Design review of a minibinder against a Sinorhizobium GlxA family regulator

The target was a GlxA family transcriptional regulator from Sinorhizobium, possibly a single domain of it. Its site was a mostly helical surface that mixed hydrophobic patches with polar and charged side chains.

Target sequence: MFLKRPGGQTQFSTLLAGQIAQKTPIRAAQDFVPDNLAADLTVAALAKRVGMSERNFSRQFKQEVGMTPADYVESMRLEAGRRLSEDTSIPLKKIAIDIGFSDDVAFRRSFARRFGTSPAAYRRSFGS

Starting binder, 89 residues: SVNEELRRFLEEKGRELDEFMEEVRRRRGLPEDLRRFLEIAYRFLRDRARRYREYARTGFLLEGMFEHFRDYYNSVAAVMREEYRRALQ

In silico complex, binder last:
């Protein structure tokens, strides 16, 4: 959301350009996540990466992206896990590590919570 | 599908924005900071559109992401058009 017009047109154009520039850190964090699923993607790490406090980062990320950073990261990891489970024969324990889960148990629990079935059962449903 | 919705949105709104910027670039006498704002905002929207196409292509366009992106895109474009219109008064 852009600020209301404060004064003369010249000042307002400069203010608007600054507002667009302020969105770059959040977009950089958003773009980094799907390209780096195995990296440290904690709120602290993402905020540090873009030079923001955690509190300000989380607030602005939710405003700009539509979900919290933690929910976004988990969703991206699980979607990648679903596709790898469906499209490859990579061992599920390796998938968990490759997409940034700390261990197989965490992956299976989160996957089941999101998709309603275990990764193993999900893969079997595509049995080709 | 959300991927089809993104495609249709960007074909229509992206073309309209490109045409708008062609007019802006042909116009003489615009305040320089307005022209700079319009170019910065245009590049921003074009870059975000390209990234969201990549999200769609790679399967990372999550439920709700398109709707949020569409609203944001339209909001920025509306400000661009309004500021241009005011400068012509």
């Amino acid at each position: 959301m852009f600020l209301k017009r404060p004064g003369g047109q010249t000042q307002f154009s400069t203010l608007l350009a600054g507002q667009i520039a302020q969105k770059t850190p959040i977009r950089a964090a958003q773009d980094f996540v799907p390209d780096n699923l195995a990296a440290d993607l904690t709120v602290a790490a993402l905020a540090k990466r873009v030079g923001m406090s955690e509190r300000n980062f989380s607030r602005q990320f939710k405003q700009e992206v539509g979900m919290t950073p933690a929910d976004y990261v988990e969703s991206m990891r699980l979607e990648a896990g679903r596709r790898l489970s469906e499209d490859t024969s990579i061992p599920l324990k390796k998938i968990a590590i490759d997409i940034g889960f700390s261990d197989d148990v965490a992956f299976r629990r989160s996957f089941a919570r999101r998709f309603g079935t275990s990764p193993a059962a999900y893969r079997r449903s595509f049995g080709s | 599908s959300v991927n089809e919705e993104l495609r249709r949105f960007l074909e229509e709104k992206g073309r309209e924005l490109d045409e708008f910027m062609e007019e802006v670039r042909r116009r003489r006498g615009l305040p320089e900071d307005l022209r700079r704002f319009l170019e910065i905002a245009y590049r921003f929207l074009r870059d975000r559109a390209r990234r969201y196409r990549e999200y769609a292509r790679t399967g990372f366009l999550l439920e709700g992401m398109f709707e949020h992106f569409r609203d944001y895109y339209n909001s920025v474009a509306a400000v661009m058009r309004e500021e241009y219109r005011r400068a012509l008064q």

The binder met the site with its second and third helices and the loop between them. Each trial made substitutions in the template, meaning the best binder up to that point. All structures were predicted, and every outcome came from comparing modelled interfaces rather than from measurement.

Trial 1 made L34I in the second helix, where the leucine only grazed target S13. The result was a predicted loss. The isoleucine packed against target Q9, while elsewhere the binder gave up hydrogen bonds to target R83 and K23. Branching near the backbone may have nudged the helix, though the local contacts did not explain the loss.

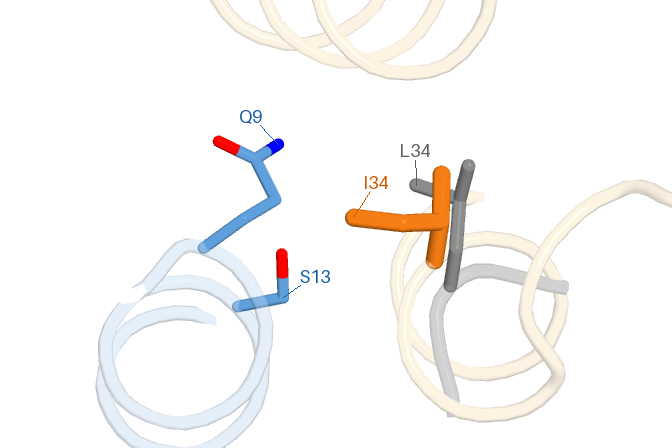
L34I beside target Q9 and S13, with the old side chain gray, the new one orange and target residues blue. In every panel, a dashed line is a polar contact in that particular model; the text counts only contacts that most of the models share.

In trial 2, V79G replaced a third-helix valine that lay against target F2 and L16. This variant was expected to be a weaker binder. Glycine made no lasting contact, and the binder shifted. Removing the side chain probably cost hydrophobic burial, and glycine also tends to destabilize helices.

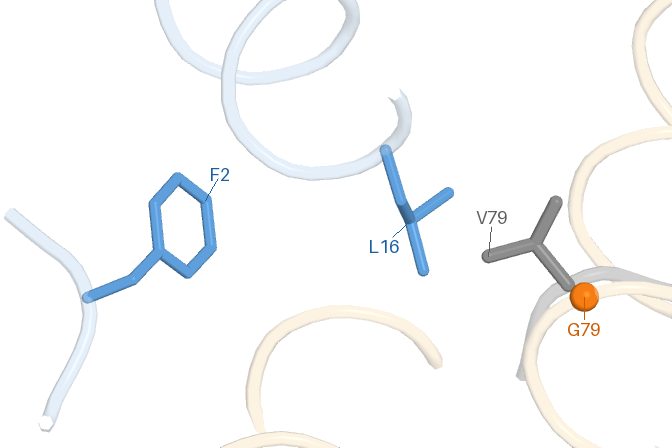
V79G with target F2 and L16.

Trial 3 combined F44Y/H68N/V79G. Binder F44 had packed against target I20, K23 and R27, and V79 against target F2 and L16. H68, in the third helix, had hydrogen-bonded to the backbone of target Q63 and E64 while resting on V65 and G66. Predicted binding weakened. In a shifted pose, the new tyrosine and glycine held no steady contacts, and the asparagine bonded to target R27 and the E64 backbone. V79G had been unfavorable alone, so the effect of the other two remained unclear.

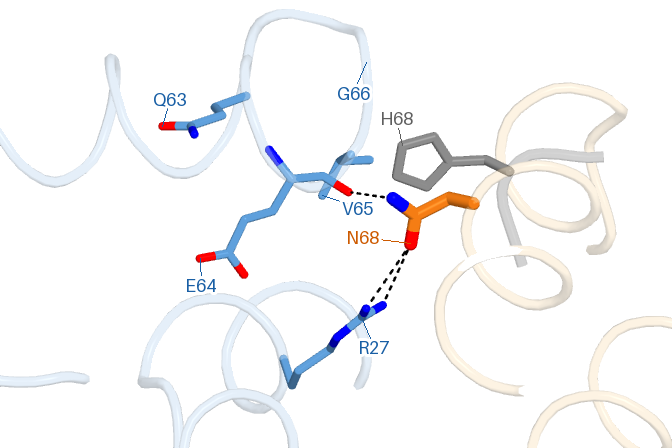
H68N with target R27 and Q63 through G66.

Trial 4 introduced R51Y/F60H/Y72K. In the second helix, R51 had formed salt bridges with target D31 and D35. Loop residue F60 had packed on target P34, M76, A80 and R83, and third-helix Y72 had touched target K23, R27 and E64. The combination gave a predicted gain and became the template. The binder settled into a new pose, with Y51 lying across target R27, Q30 and D31 and hydrogen-bonding to the latter two. H60 retained target P34, K72 made only glancing contacts, and binder R48 gained a salt bridge to target E64. Tyrosine plausibly suited this polar patch by offering both a flat ring and a hydroxyl, but no substitution could be credited alone.

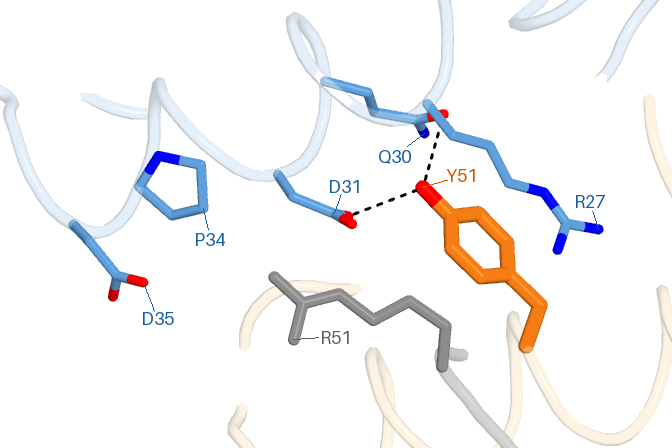
R51Y with target R27, Q30, D31, P34 and D35.

Trial 5 tested D33E/Y52S/R86F. In the second helix, D33 had brushed target Q9 and F12, and Y52 had hydrogen-bonded to target Q30. Binder R86 had no steady partner. A weaker binder was predicted. The glutamate bonded to target T10, the serine lost Q30, and the phenylalanine hardly reached target R5. Serine was probably too short to replace tyrosine, although the whole pose also moved.

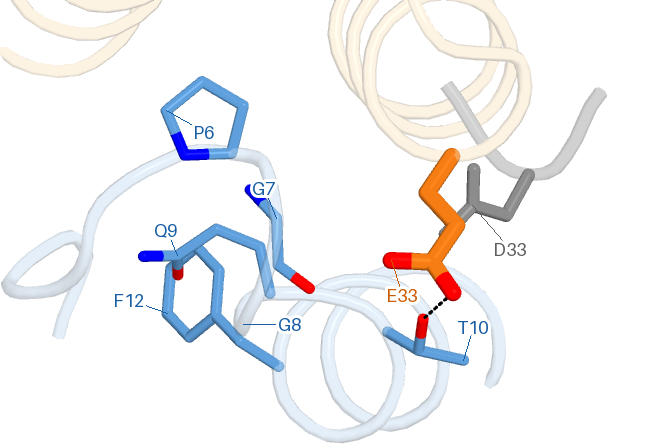
D33E with target Q9, T10 and F12.

Trial 6 paired R48Y/H68N. The second-helix arginine had bridged to target E64 while sitting near the like-charged R27, and the histidine had engaged target Q63, V65 and G66. The predicted loss was large, and the binder could not be placed reliably. Both substitutions altered contacts with one short stretch of the target, so either could have been responsible.

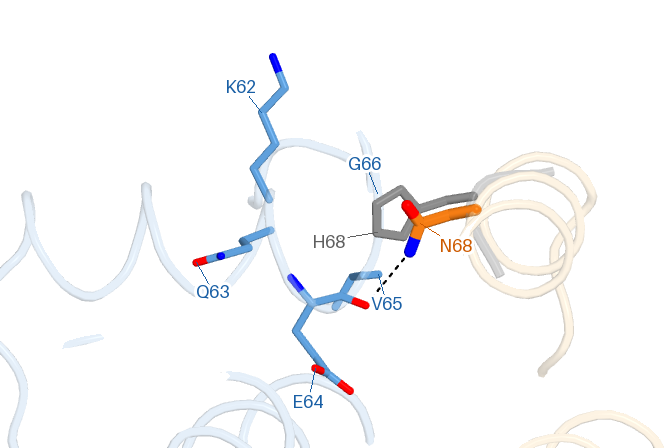
H68N with target K62 through G66.

Trial 7 made F37R/A41E/D47Q along the second helix. F37 had packed on target F12 and L16, A41 had grazed L16, and D47 had formed a salt bridge with target R27. This design was expected to bind far more weakly and had no dependable pose. A glutamate beside the target's leucine and the removal of an ion pair were both plausible costs, but the three effects could not be separated.

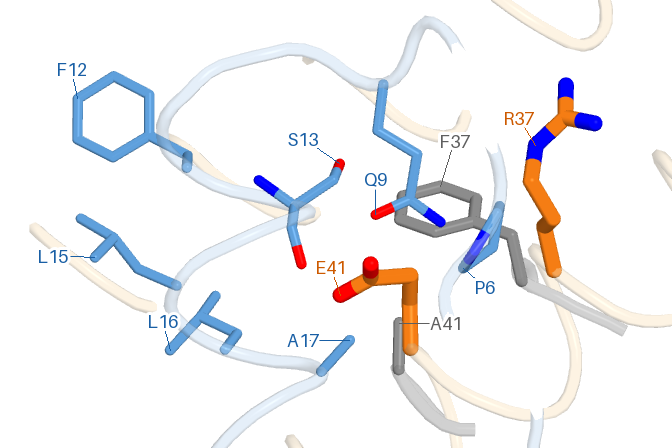
F37R and A41E near target F12, S13, L15 and L16.

Trial 8 made Y55W in the second helix. The tyrosine had hydrogen-bonded to the backbone of target Q30 and D31 and to the D31 side chain, and had packed on target M76. Predicted binding fell sharply. Tryptophan packed against target Q30, P34 and M76 but made none of those bonds, and binder Y52 lost its bond to Q30. The position apparently needed tyrosine's polar geometry more than a larger ring.

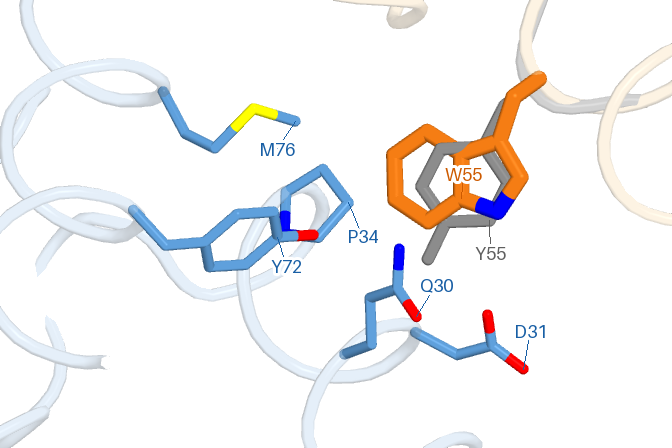
Y55W with target Q30, D31, P34 and M76.

Trial 9 brought together D47E/L62Q/H68N. D47 had paired with target R27, loop residue L62 had nestled among target M67, Y72, S75 and M76, and H68 had lain on target V65 and G66. A large predicted loss followed, with no trustworthy placement of the binder. Glutamine's amide likely fitted poorly in the mostly hydrophobic patch, though the longer acid and the asparagine could also have contributed.

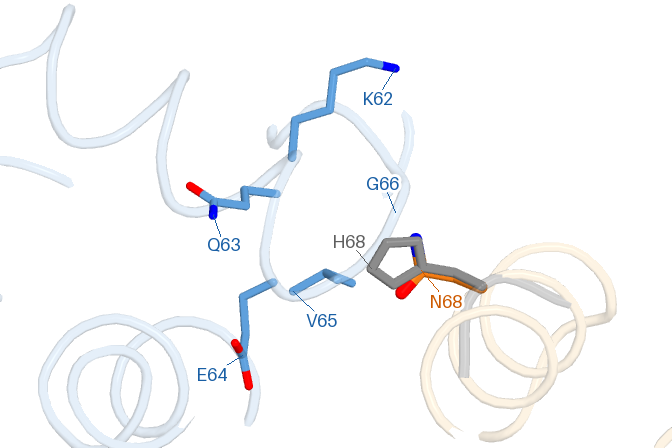
H68N, laid onto the template's pose, with target K62 through G66.

In trial 10, Y52L/M65P replaced the tyrosine bonded to target Q30 and a third-helix methionine packed on target Y72 and M76. The pair was expected to make a much weaker binder, and its position on the target was uncertain. Leucine had no hydroxyl to offer Q30, while proline shortened a packing side chain and may have distorted the helix.

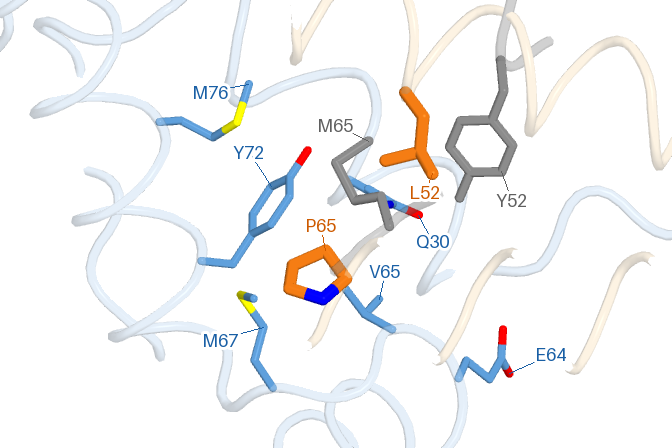
M65P and Y52L with target Q30, M67, Y72 and M76.

Trial 11 tested I40R/V76D. The second-helix isoleucine had packed on target L16, and the third-helix valine had lightly touched target Q19. The outcome was a steep predicted loss. The arginine only skimmed target I20, the aspartate lay against L16, and binder Y52 and Y55 each lost hydrogen bonding farther along the site. Placing charges against a hydrophobic surface probably unsettled the interface.

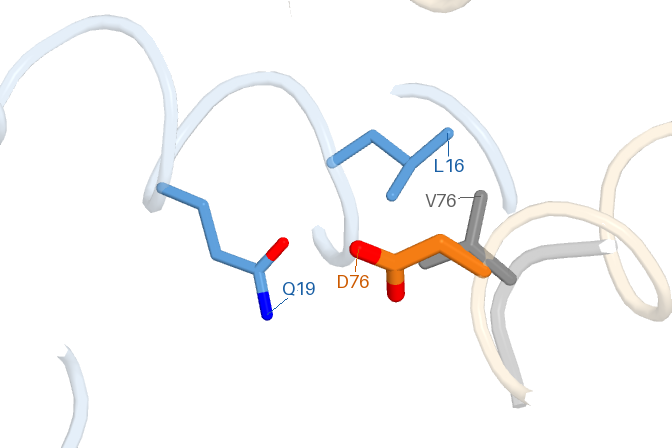
V76D with target L16 and Q19.

Trial 12 made R48Q, replacing the arginine that paired with target E64 near R27. Binding was predicted to be far weaker. Glutamine found no steady partner and the pose shifted, parting binder D47 from target R27 and binder Y51 from target Q30. Binder K72 picked up E64, evidently without compensating. The arginine's salt bridge seemed to hold the helix in register and to outweigh any repulsion from R27.

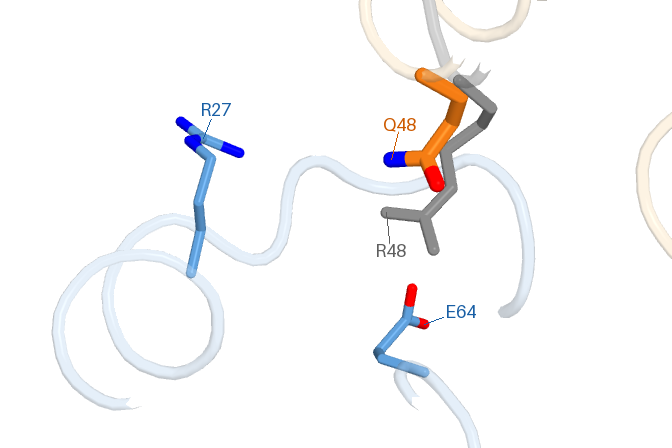
R48Q with target R27 and E64.

Trial 13 made F37K, where the phenylalanine had packed on target F12 and L16. The variant was expected to be a stronger binder and became the template. Lysine kept the contact with F12 and added a hydrogen bond to target S13, while binder K72 gained bonds to target E64 and the Q19 backbone. A hydrocarbon stem with a polar tip probably suited this mixed surface. Arginine had appeared here only alongside other substitutions, so the two could not be compared directly.

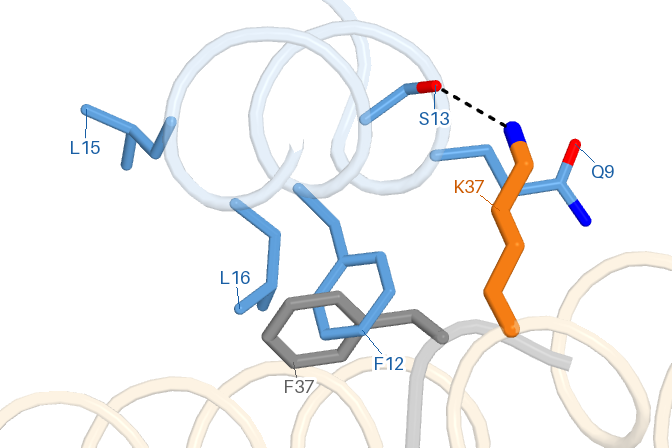
F37K with target F12, S13 and L16.

Trial 14 combined H60E/H68N. In the loop, H60 had packed on target P34 and M76, while H68 had bonded to the backbone of target Q63 and E64 and covered V65 and G66. Predicted binding dropped heavily, and no reliable complex emerged. Both substitutions removed a ring from a packing site, and the glutamate may also have been a poor neighbor for proline and methionine.

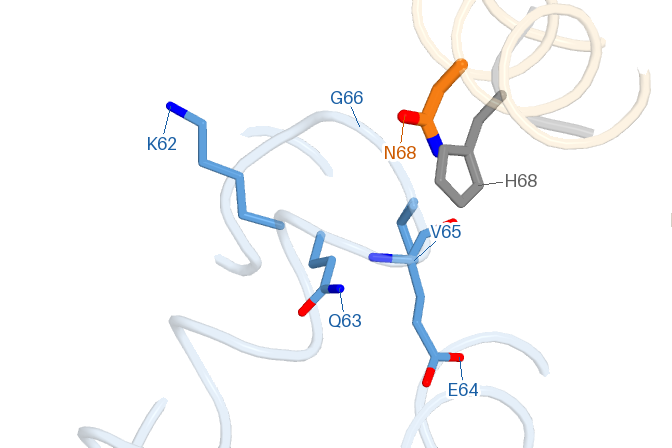
H68N beside target Q63, E64, V65 and G66.

In trial 15, Y52K replaced the tyrosine that hydrogen-bonded to target Q30. This produced a large predicted loss. Lysine scarcely reached Q30, binder Y55 lost bonds to target Q30 and D31, and binder R48 lost its bond to the target E64 backbone. The rigid ring may have supported its neighbors as well as positioning a hydroxyl, a reading consistent with the earlier serine and leucine variants.

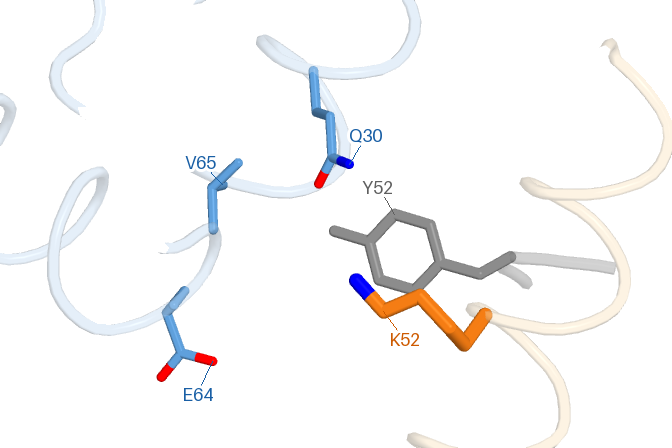
Y52K with target Q30, E64 and V65.

Trial 16 made H68L/E83Y in the third helix. The histidine had bonded to the backbone of target Q63 and E64, and the glutamate had rested against target F12. A much weaker binder was predicted, without a credible pose. Leucine's side chain could not make the histidine's hydrogen bonds, which offered a likely cause, but the tyrosine's share was unknown.

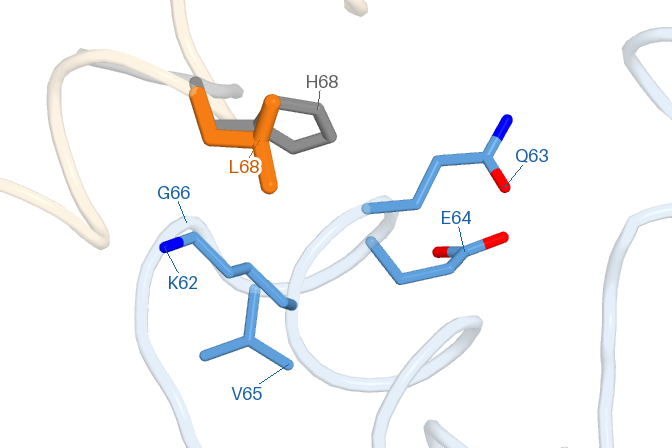
H68L with target K62 through G66.

Trial 17 introduced K37V/L62H/H68M. K37 had contacted target F12 and S13, L62 had occupied the patch around target M67 and M76, and H68 had engaged target Q63 through G66. The predicted loss was severe, and the binding geometry was unresolved. Valine and methionine removed hydrogen-bonding groups, while histidine put a polar ring on a hydrophobic surface. Any of these might have mattered.

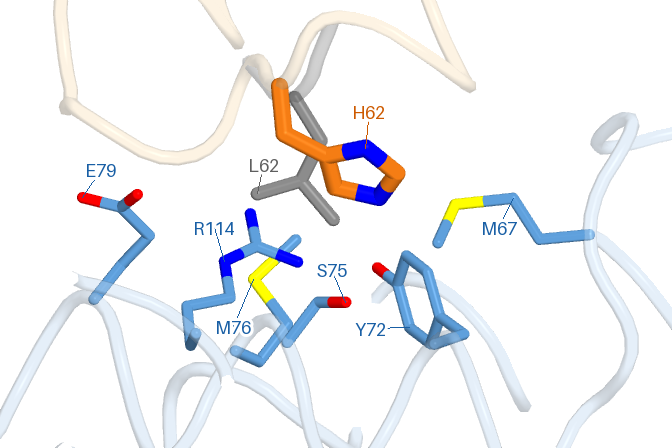
L62H, laid onto the template's pose, with target M67, Y72, S75 and M76.

Trial 18 paired L34V/G64P. L34 had no steady contact in this template, and G64, at the start of the third helix, had only brushed target V65. Together they yielded a predicted gain and were carried forward. The valine stayed clear of the target, while the proline packed on target M67. Proline is often well tolerated in a helix's first turn and may have stiffened it while adding hydrophobic contact, although neither substitution was tested alone.

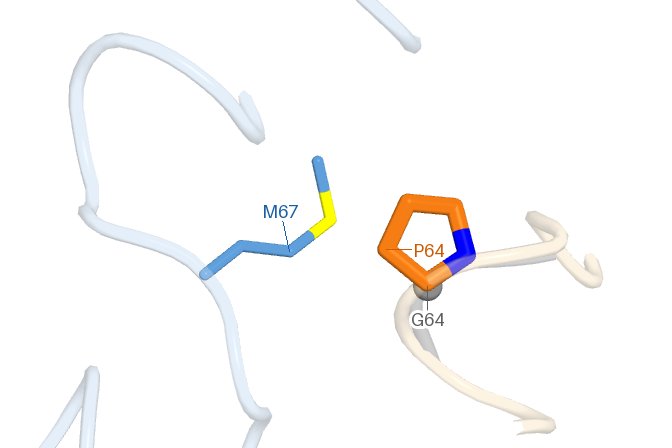
G64P with target M67.

Trial 19 made L62F, where the leucine had packed among target M67, Y72, S75 and M76. The design was expected to be a far weaker binder. Phenylalanine reached target E79 but lost target Y72, and binder D47 and Y51 lost their holds on target R27 and Q30, respectively. The bulkier ring probably disturbed the seating of the second helix, suggesting that size mattered here as well as hydrophobicity.

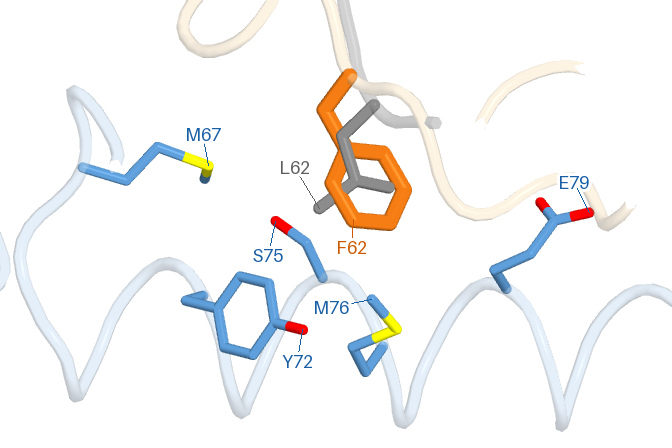
L62F with target M67, Y72, S75, M76 and E79.

The best design overall came from trial 18 and carried L34V/F37K/R51Y/F60H/G64P/Y72K. Its interface was modelled with confidence, and it was expected to be a far stronger binder than the starting design.

Final sequence: SVNEELRRFLEEKGRELDEFMEEVRRRRGLPEDVRRKLEIAYRFLRDRARYYREYARTGHLLEPMFEHFRDKYNSVAAVMREEYRRALQ

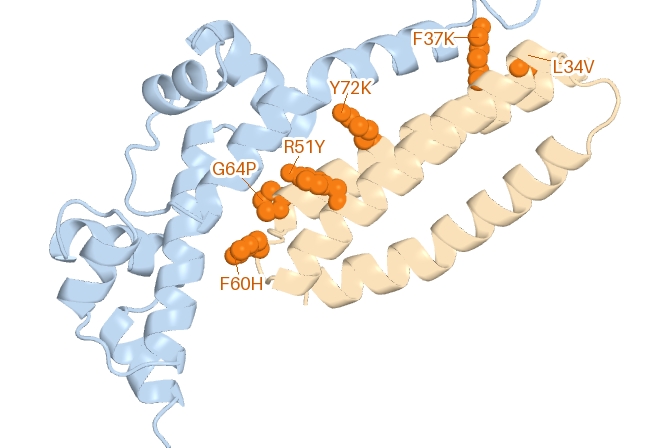
The final complex, with the target pale blue, the binder pale orange and side chains that differ from the start as orange spheres.

The predictions favored a second helix with tyrosines at binder positions 51, 52 and 55, hydrogen-bonding around target Q30 and D31. Beside them, binder R48 paired with target E64 and binder D47 with target R27. Single substitutions gave the clearest support to R48, Y52 and Y55, and to a lysine at 37 spanning target F12 and S13.

Hydrophobic patches favored modest side chains: leucine at binder 62 against target M67, Y72 and M76, and valine at binder 79 against target F12 and L15. Binder H60, P64 and M65 added packing around the loop, though their individual value was not established. Histidine was the best-supported choice at binder 68, against the target backbone at Q63, but every replacement had come with other substitutions.

The predictions argued against larger rings at binder 55 and 62, glycine at 79, and giving up the charge at 48 or the tyrosine at 52. Less certainly, they disfavored charges at binder 40, 41 and 76 near target L16, and proline at binder 65.